Researcher: The target is a STAS/SEC14 domain-containing protein from Cytophagales.

Target sequence: MVTTKVFQEDYCEVTEGSNGIIYARWSGFLKPEQVRKGCSVITEHATKNKITVHLSDHRNLKVLSKEVQEYLAKEWFPEVEKIGMKKIAALIAPDLFAKATVDKVNKDAHVGNLVIRTFESEDECIKWLLS

Starting minibinder: SPRALVQEIFRLAVQDEDAELSEKIQEFLLSLYRDIVRDAEDEEDRNFYKDAVYDAMIEVAEEETGEDLSFADSPENRARVYELMDELVEELLQ

Predicted complex (target, then binder):
Amino acid sequence: MVTTKVFQEDYCEVTEGSNGIIYARWSGFLKPEQVRKGCSVITEHATKNKITVHLSDHRNLKVLSKEVQEYLAKEWFPEVEKIGMKKIAALIAPDLFAKATVDKVNKDAHVGNLVIRTFESEDECIKWLLS
Amino acid sequence: SPRALVQEIFRLAVQDEDAELSEKIQEFLLSLYRDIVRDAEDEEDRNFYKDAVYDAMIEVAEEETGEDLSFADSPENRARVYELMDELVEELLQ
Repeated sequence: MVTTKVFQEDYCEVTEGSNGIIYARWSGFLKPEQVRKGCSVITEHATKNKITVHLSDHRNLKVLSKEVQEYLAKEWFPEVEKIGMKKIAALIAPDLFAKATVDKVNKDAHVGNLVIRTFESEDECIKWLLS
Repeated sequence: SPRALVQEIFRLAVQDEDAELSEKIQEFLLSLYRDIVRDAEDEEDRNFYKDAVYDAMIEVAEEETGEDLSFADSPENRARVYELMDELVEELLQ
């Protein structure tokens, strides 16, 4: 698979795959402004290119703050649903802290027509996103 | 010691003086405090990290016990936990 880099910072890499998925790979202890920046890049790129499936890789996150979790659920998920996003796969490590904090936001959920699901395998994410 | 403080912080946060942390979780929490020392640029950053770690400790405890621990998360208890977190951060800066 070939990927095209869209955005690169220490905390977030955004790429577009030749399979039609927009990927975001998050690292570290994310501050709200870093999440807002990475999410804005995803939204803008998906809008311009009519991308409807997203893989969010959380395997290298330490924890997500409550403020970040609320931003994603209450602001960003509704925003990307409006632009036509259909599926978001959250890829998590089987880490107890990550599951306790990340799963709270990324549980199997619906925002309008947008479906959000959590996986522990990148291949399972991709299989579901392209189904 | 830093490890003793991590244990004390957890017990205070969940309001259970008999609570035990596994070595794996204790090391993970200690790594978070080291990240605070390394990455926080000012007091606002430090407070952001402390809030995130506190919330994570409560959620982990709720996950493991199956209990609702919202009673432990009061402004008074959070302030007491934050004082211990500050002690740990100061110790790690040495």

Modeller: All structures and outcomes here are computed predictions, not measurements.

Researcher: The first trial changes binder Ala52 to Gln. The alanine rests against target Phe29 and Ser65. What happens?

Modeller: The replacement is predicted to impair binding. No reliable bound arrangement emerges, perhaps because glutamine is too long for this close approach.

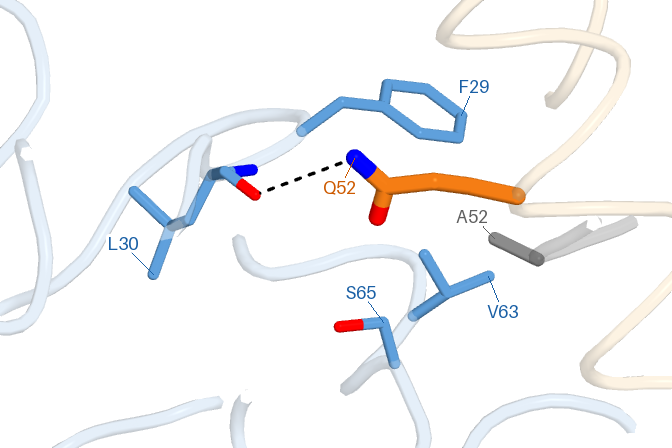
Ala52 to Gln near target Phe29 and Ser65, with the old side chain gray, the new one orange and target residues blue. These views use one predicted model apiece and draw its polar contacts as dashes; only those that persist from model to model count as bonds in the text.

Researcher: What about Phe28 to Asp? The ring lies against target Lys62 and Phe97.

Modeller: Predicted binding is much stronger, and this becomes the parent sequence. Asp28 touches target Asp95 and Phe97 and hydrogen-bonds to the Leu96 backbone, while binder Lys24 gains a hydrogen bond to the target's Pro94 backbone. These bonds probably outweigh the like charge of Asp95.

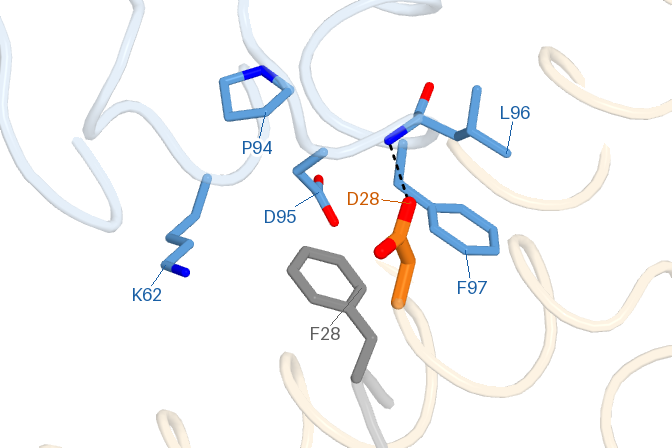
Phe28 to Asp beside target Asp95, Leu96 and Phe97.

Researcher: And Glu59 to His? In the parent sequence, the glutamate hydrogen-bonds to target Gln69.

Modeller: That is predicted to impair binding greatly. Histidine keeps the bond and reaches target Thr101 and Lys104, but binder Lys24 and Asp28 each lose a contact. The ring may shift how the binder sits.

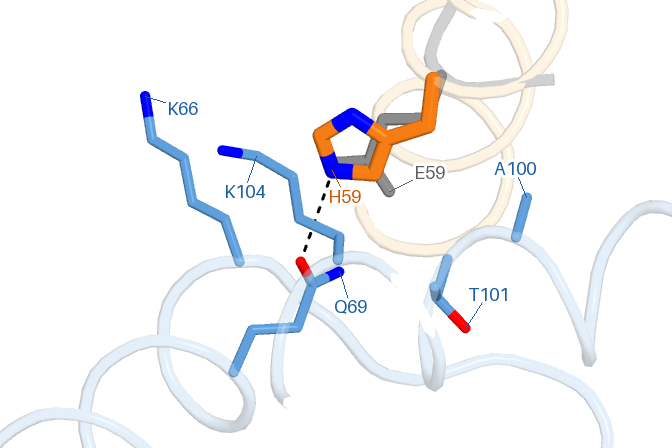
Glu59 to His near target Gln69, Thr101 and Lys104.

Researcher: Ala56 touches target Val63 and Phe97. How does Ala56 to Lys fare?

Modeller: Predicted binding is about the same, so alanine stays. Lysine hydrogen-bonds to target Thr101 and the backbones of Lys62 and Phe97. However, binder Lys24 trades its Pro94 bond for a salt bridge with target Asp95, and gains and losses may cancel.

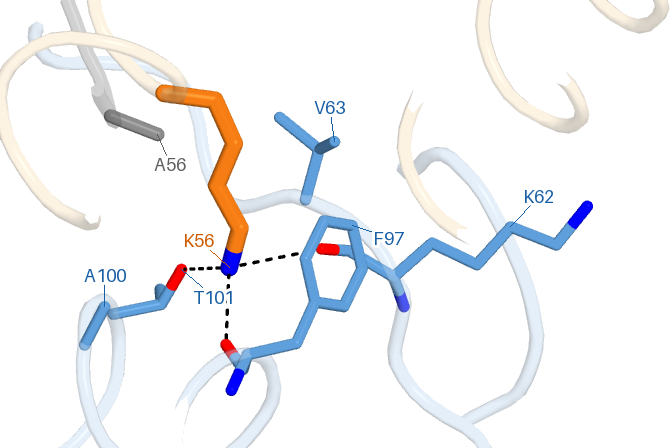
Ala56 to Lys among target Lys62, Phe97 and Thr101.

Researcher: What of Ile36 to Lys, where isoleucine leans on target Phe29?

Modeller: Predicted binding is far weaker, with no dependable placement of the binder. A flexible, charged side chain is probably a poor substitute for a branched hydrocarbon against this ring.

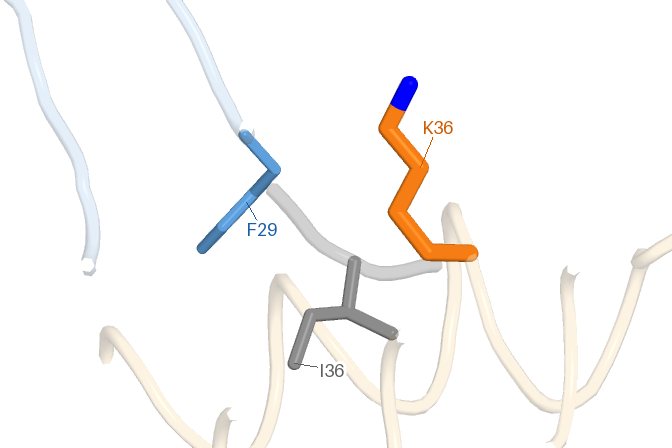
Ile36 to Lys beside target Phe29.

Researcher: Suppose we pair Lys24 to Arg with Glu59 to Leu. Lys24 bonds to the target's Pro94 backbone and touches Leu96, while Glu59 bonds to target Gln69.

Modeller: Predicted binding hardly changes, and neither is kept. Arginine reproduces lysine's contacts. Leucine gives up the hydrogen bond to lie against target Ala100, Thr101 and Lys104, possibly an even exchange.

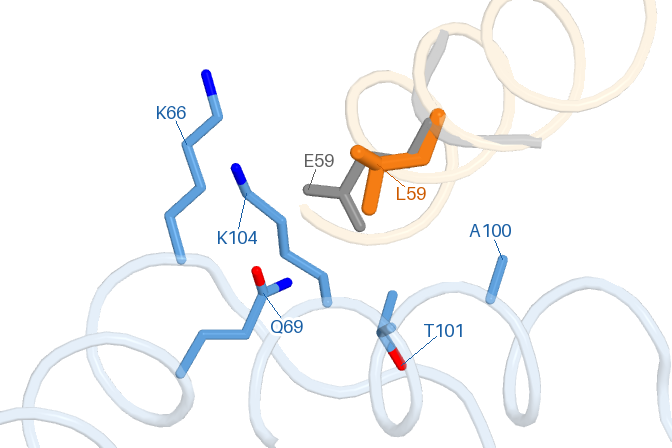
Glu59 to Leu near target Ala100, Thr101 and Lys104.

Researcher: Now take Glu59 to Leu with Asp73 to Ala and Met85 to Gln. Only Glu59 has a lasting target contact, with Gln69.

Modeller: This trial is predicted to improve binding, and all three enter the parent sequence. Leu59 again covers target Ala100, Thr101 and Lys104, whose methyl and methylene groups plausibly suit it. Ala73 and Gln85 stay off the interface. Since leucine brought no gain alongside Arg24, it cannot take sole credit.

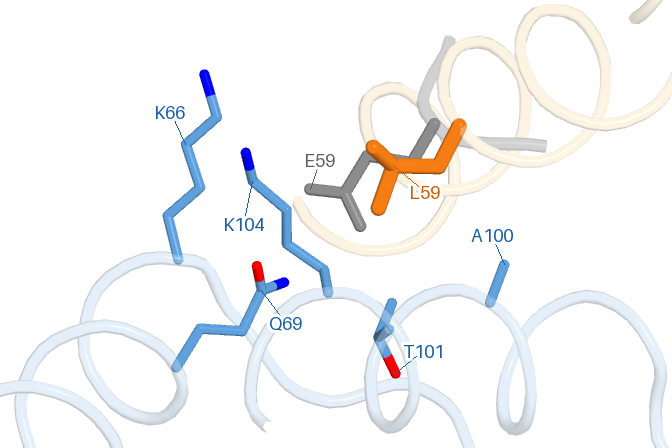
Glu59 to Leu with target Gln69, Ala100, Thr101 and Lys104.

Researcher: How about Ser31 to Asn, Ile36 to Val and Phe48 to Asp? Ser31 has no regular partner, Ile36 meets target Phe29, and Phe48 lies on target Pro32 and Ser65.

Modeller: Predicted binding is weaker. Val36 still reaches Phe29, but neither Asn31 nor Asp48 holds a contact. Losing the aromatic ring against proline is a plausible cause, though it isn't isolated.

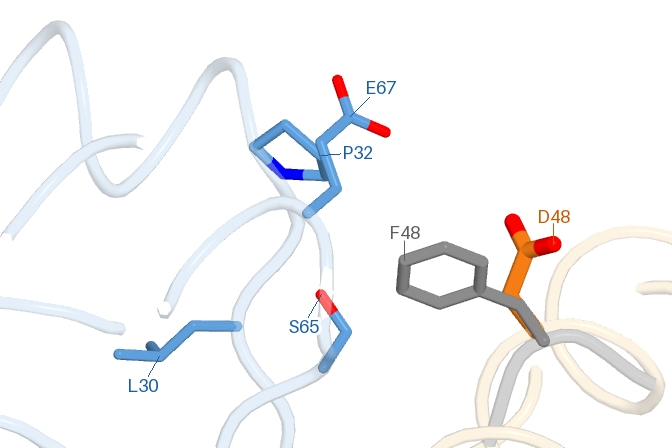
Phe48 to Asp near target Pro32 and Ser65.

Researcher: Consider Lys24 to Leu with Val60 to Met. Lys24 engages target Pro94 and Leu96, and Val60 touches target Phe97.

Modeller: The pair is predicted to impair binding severely. Leucine cannot donate the side-chain hydrogen bond to Pro94 and only grazes Leu96. Met60 reaches Leu96 and Phe97, but binder Met57 loses Phe97. The missing bond or crowding by methionine could be responsible.

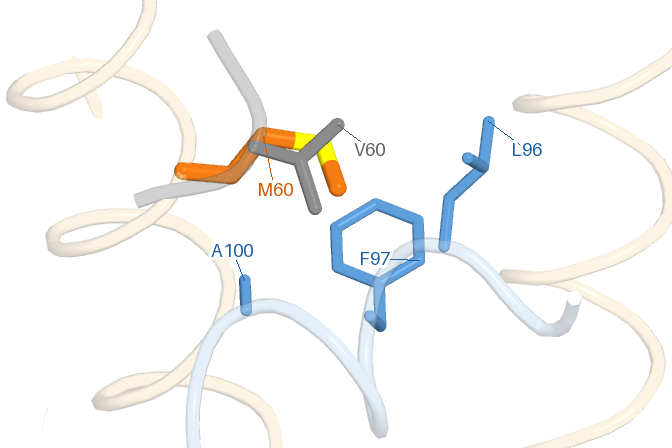
Val60 to Met beside target Leu96, Phe97 and Ala100.

Researcher: What about Asp35 to Gln, Ile36 to Glu and Asp55 to Gly? Asp35 forms a salt bridge with target Lys62, both it and Ile36 touch target Phe29, and Asp55 brushes target Lys66.

Modeller: Predicted binding is probably weaker, so none is kept. Gln35 only skims Lys62, Glu36 puts a charge against Phe29, and Gly55 has no lasting contact. Glycine may also loosen the helix.

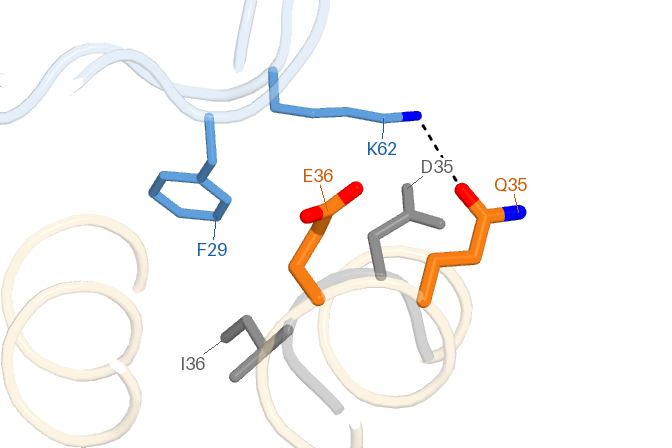
Asp35 to Gln and Ile36 to Glu near target Phe29 and Lys62.

Researcher: And Ala19 to Pro with Asp35 to Ser? Ala19 is in a loop off the interface, while Asp35 meets target Phe29 and Lys62.

Modeller: Together they are predicted to improve binding, giving a new parent sequence. Ser35 keeps only the Phe29 contact, so the Lys62 salt bridge appears dispensable. A small neutral residue may suit the ring, or Pro19, still away from the target, may stiffen its loop.

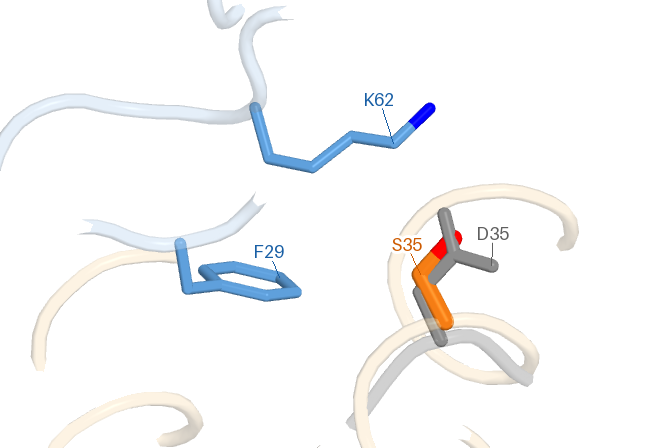
Asp35 to Ser near target Phe29 and Lys62.

Researcher: What happens with Glu27 to Ser, Ala61 to Gly and Ser70 to Thr? None of the three consistently touches the target.

Modeller: Predicted binding weakens. The new residues make no lasting contacts either, so the interface offers little explanation. Serine and glycine favor helices less than the residues they replace, which might matter.

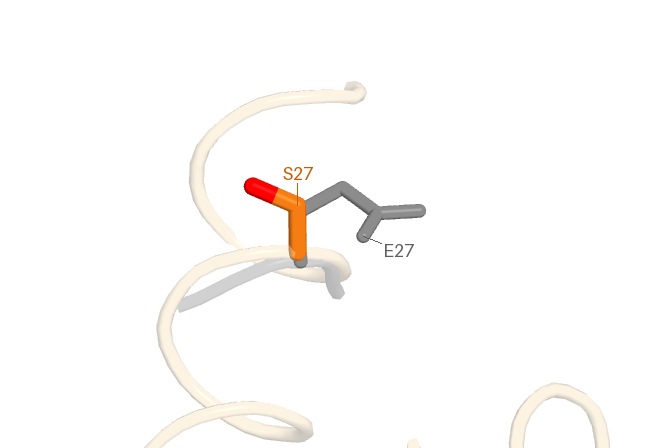
Glu27 to Ser, with no target residue close enough to draw.

Researcher: Take Ile25 to Val with Ala52 to Ser. They touch target Phe97 and Ser65, respectively.

Modeller: Predicted binding is essentially unchanged, and the parent sequence stands. Val25 meets target Leu96 as well as Phe97, and Ser52 stays against Ser65. Serine is probably small enough to fit where glutamine did not.

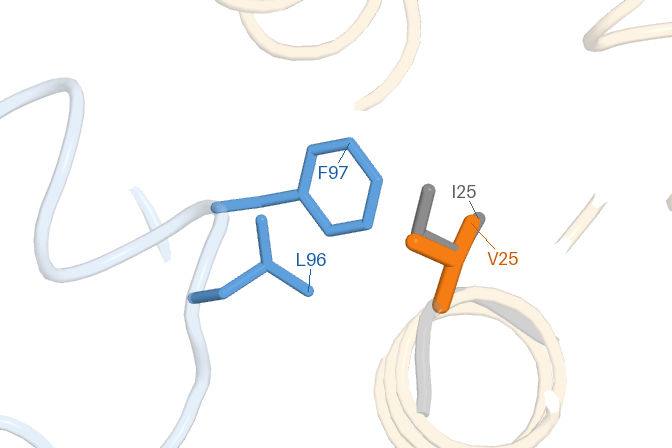
Ile25 to Val beside target Leu96 and Phe97.

Researcher: What if Ala52 to Ser comes with Asp55 to Asn? Ala52 sits against target Ser65, and Asp55 against target Lys66.

Modeller: Predicted binding is about level, so neither is adopted. Ser52 keeps its contact, while Asn55 exchanges Lys66 for a hydrogen bond to target Gln69. Position 55 seems not to need a negative charge.

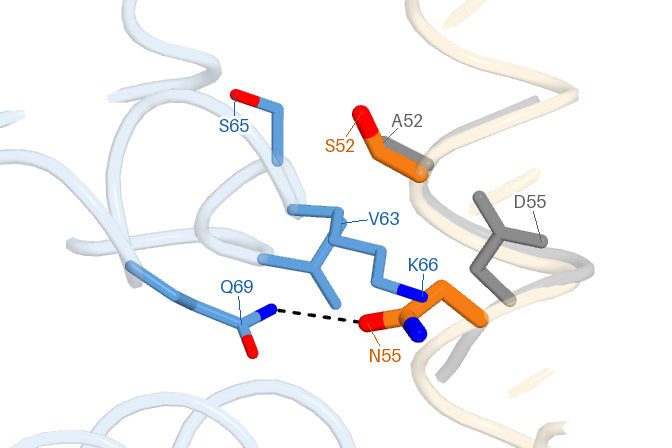
Ala52 to Ser and Asp55 to Asn near target Ser65, Lys66 and Gln69.

Researcher: And Ile25 to Val alone, at its contact with target Phe97?

Modeller: There is no appreciable change in predicted binding, and isoleucine stays. Valine still reaches Phe97, suggesting that the extra carbon contributes little.

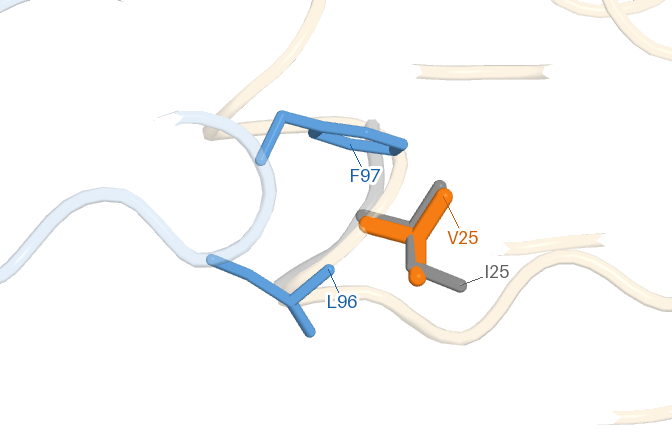
Ile25 to Val with target Leu96 and Phe97.

Researcher: How do Ile36 to Met, Val53 to Ile and Leu59 to Phe fare? Ile36 and Val53 touch target Phe29, and Leu59 covers target Ala100, Thr101 and Lys104.

Modeller: Predicted binding is much weaker. Met36 and Ile53 still meet Phe29, but Phe59 trades Ala100 for target Gln69, and binder Phe10 loses target Phe97. As with histidine, a ring at 59 may unsettle the fit, although the other replacements could contribute.

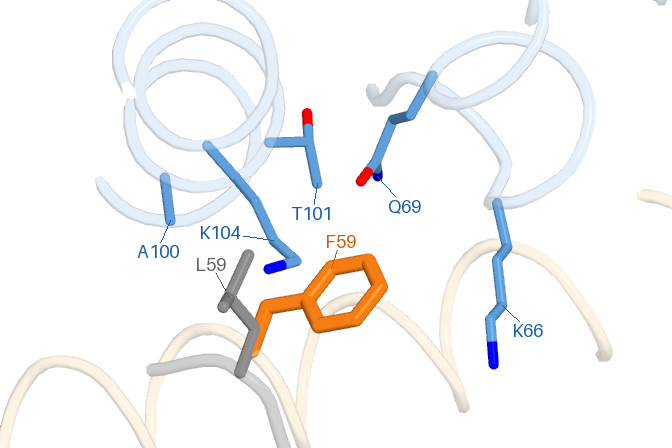
Leu59 to Phe near target Gln69, Thr101 and Lys104.

Researcher: What about Ala52 to Ser with Ser70 to Thr? Ala52 touches target Ser65, while Ser70 lies in a loop with no regular target partner.

Modeller: This is predicted to impair binding. The contacts are unchanged and don't explain it. Ser52 was tolerated in other pairings, whereas both trials containing Thr70 fared worse, so suspicion falls on the loop replacement.

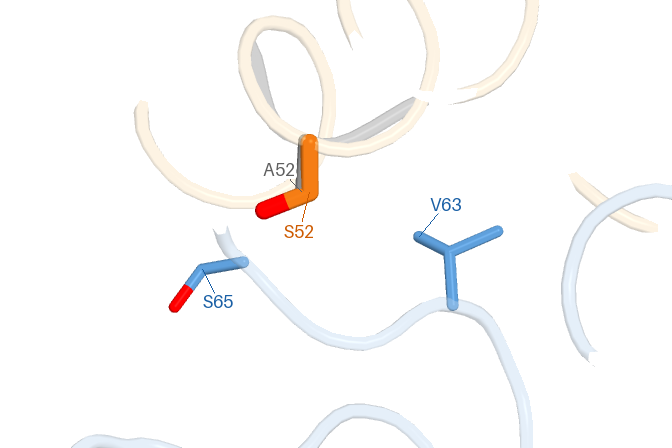
Ala52 to Ser beside target Val63 and Ser65.

Researcher: Consider Asp28 to Tyr, Leu32 to Val and Phe48 to Leu. Asp28 bonds to the target's Leu96 backbone and touches Asp95 and Phe97. Leu32 spans target Lys62, Val63, Asp95 and Phe97, and Phe48 covers target Pro32 and Ser65.

Modeller: Predicted binding is far weaker. Tyr28 keeps only Phe97, Val32 touches only target Phe29, and Leu48 retains only Ser65. Binder Lys24 also loses its Pro94 bond. Both backbone hydrogen bonds disappear along with much nonpolar contact, so the damage is probably shared.

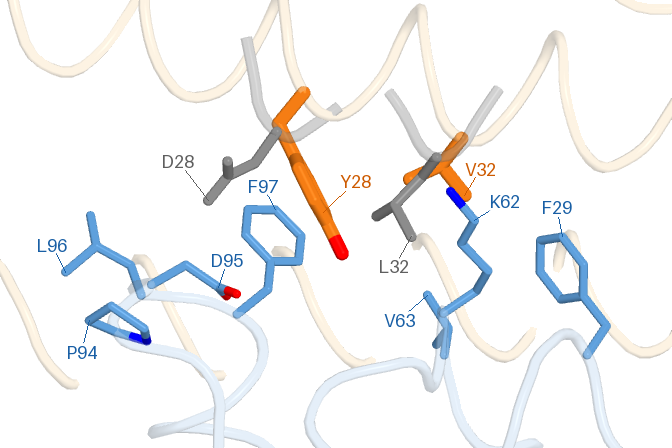
Asp28 to Tyr and Leu32 to Val near target Phe29, Lys62 and Pro94 through Phe97.

Researcher: Which design is best overall?

Modeller: The one carrying Ala19 to Pro, Phe28 to Asp, Asp35 to Ser, Glu59 to Leu, Asp73 to Ala and Met85 to Gln. Its predicted binding is far stronger than the starting design's, and its interface is modelled with confidence.

Final sequence: SPRALVQEIFRLAVQDEDPELSEKIQEDLLSLYRSIVRDAEDEEDRNFYKDAVYDAMILVAEEETGEDLSFAASPENRARVYELQDELVEELLQ

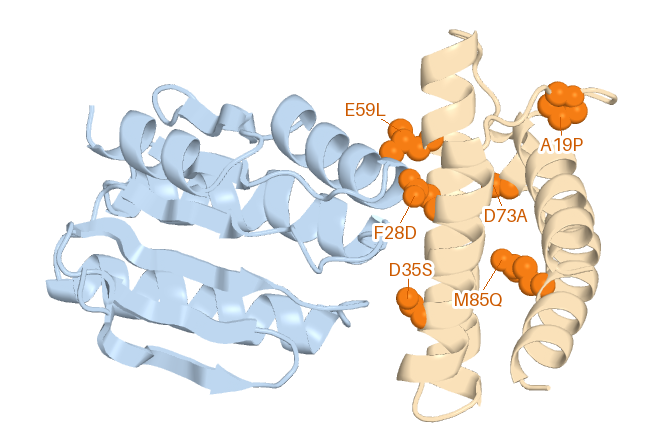
The final complex, with the target pale blue, the binder pale orange and side chains that differ from the start as orange spheres.

Researcher: What does this target want from a binder?

Modeller: The predictions favor nonpolar cover for two exposed rings. Target Phe97 is surrounded by binder Phe10, Ile25, Leu29, Leu32, Ala56, Met57 and Val60, and target Phe29 by binder Ile36, Tyr49 and Val53, with little Ser35 alongside.

They also favor polar groups that reach the target backbone at Pro94 and Leu96: lysine or arginine at binder position 24, and aspartate at 28, the clearest single gain. Elsewhere, the best design has a small residue at 52, phenylalanine at 48 against target Pro32, leucine at 59 along target Ala100, Thr101 and Lys104, and a salt bridge from Asp45 to target Lys31.

They argue against rings at 28 or 59, a charge at 36 and glutamine at 52. More tentatively, since these came in combinations, they disfavor leucine at 24, shrinking Leu32 or Phe48, and threonine at 70.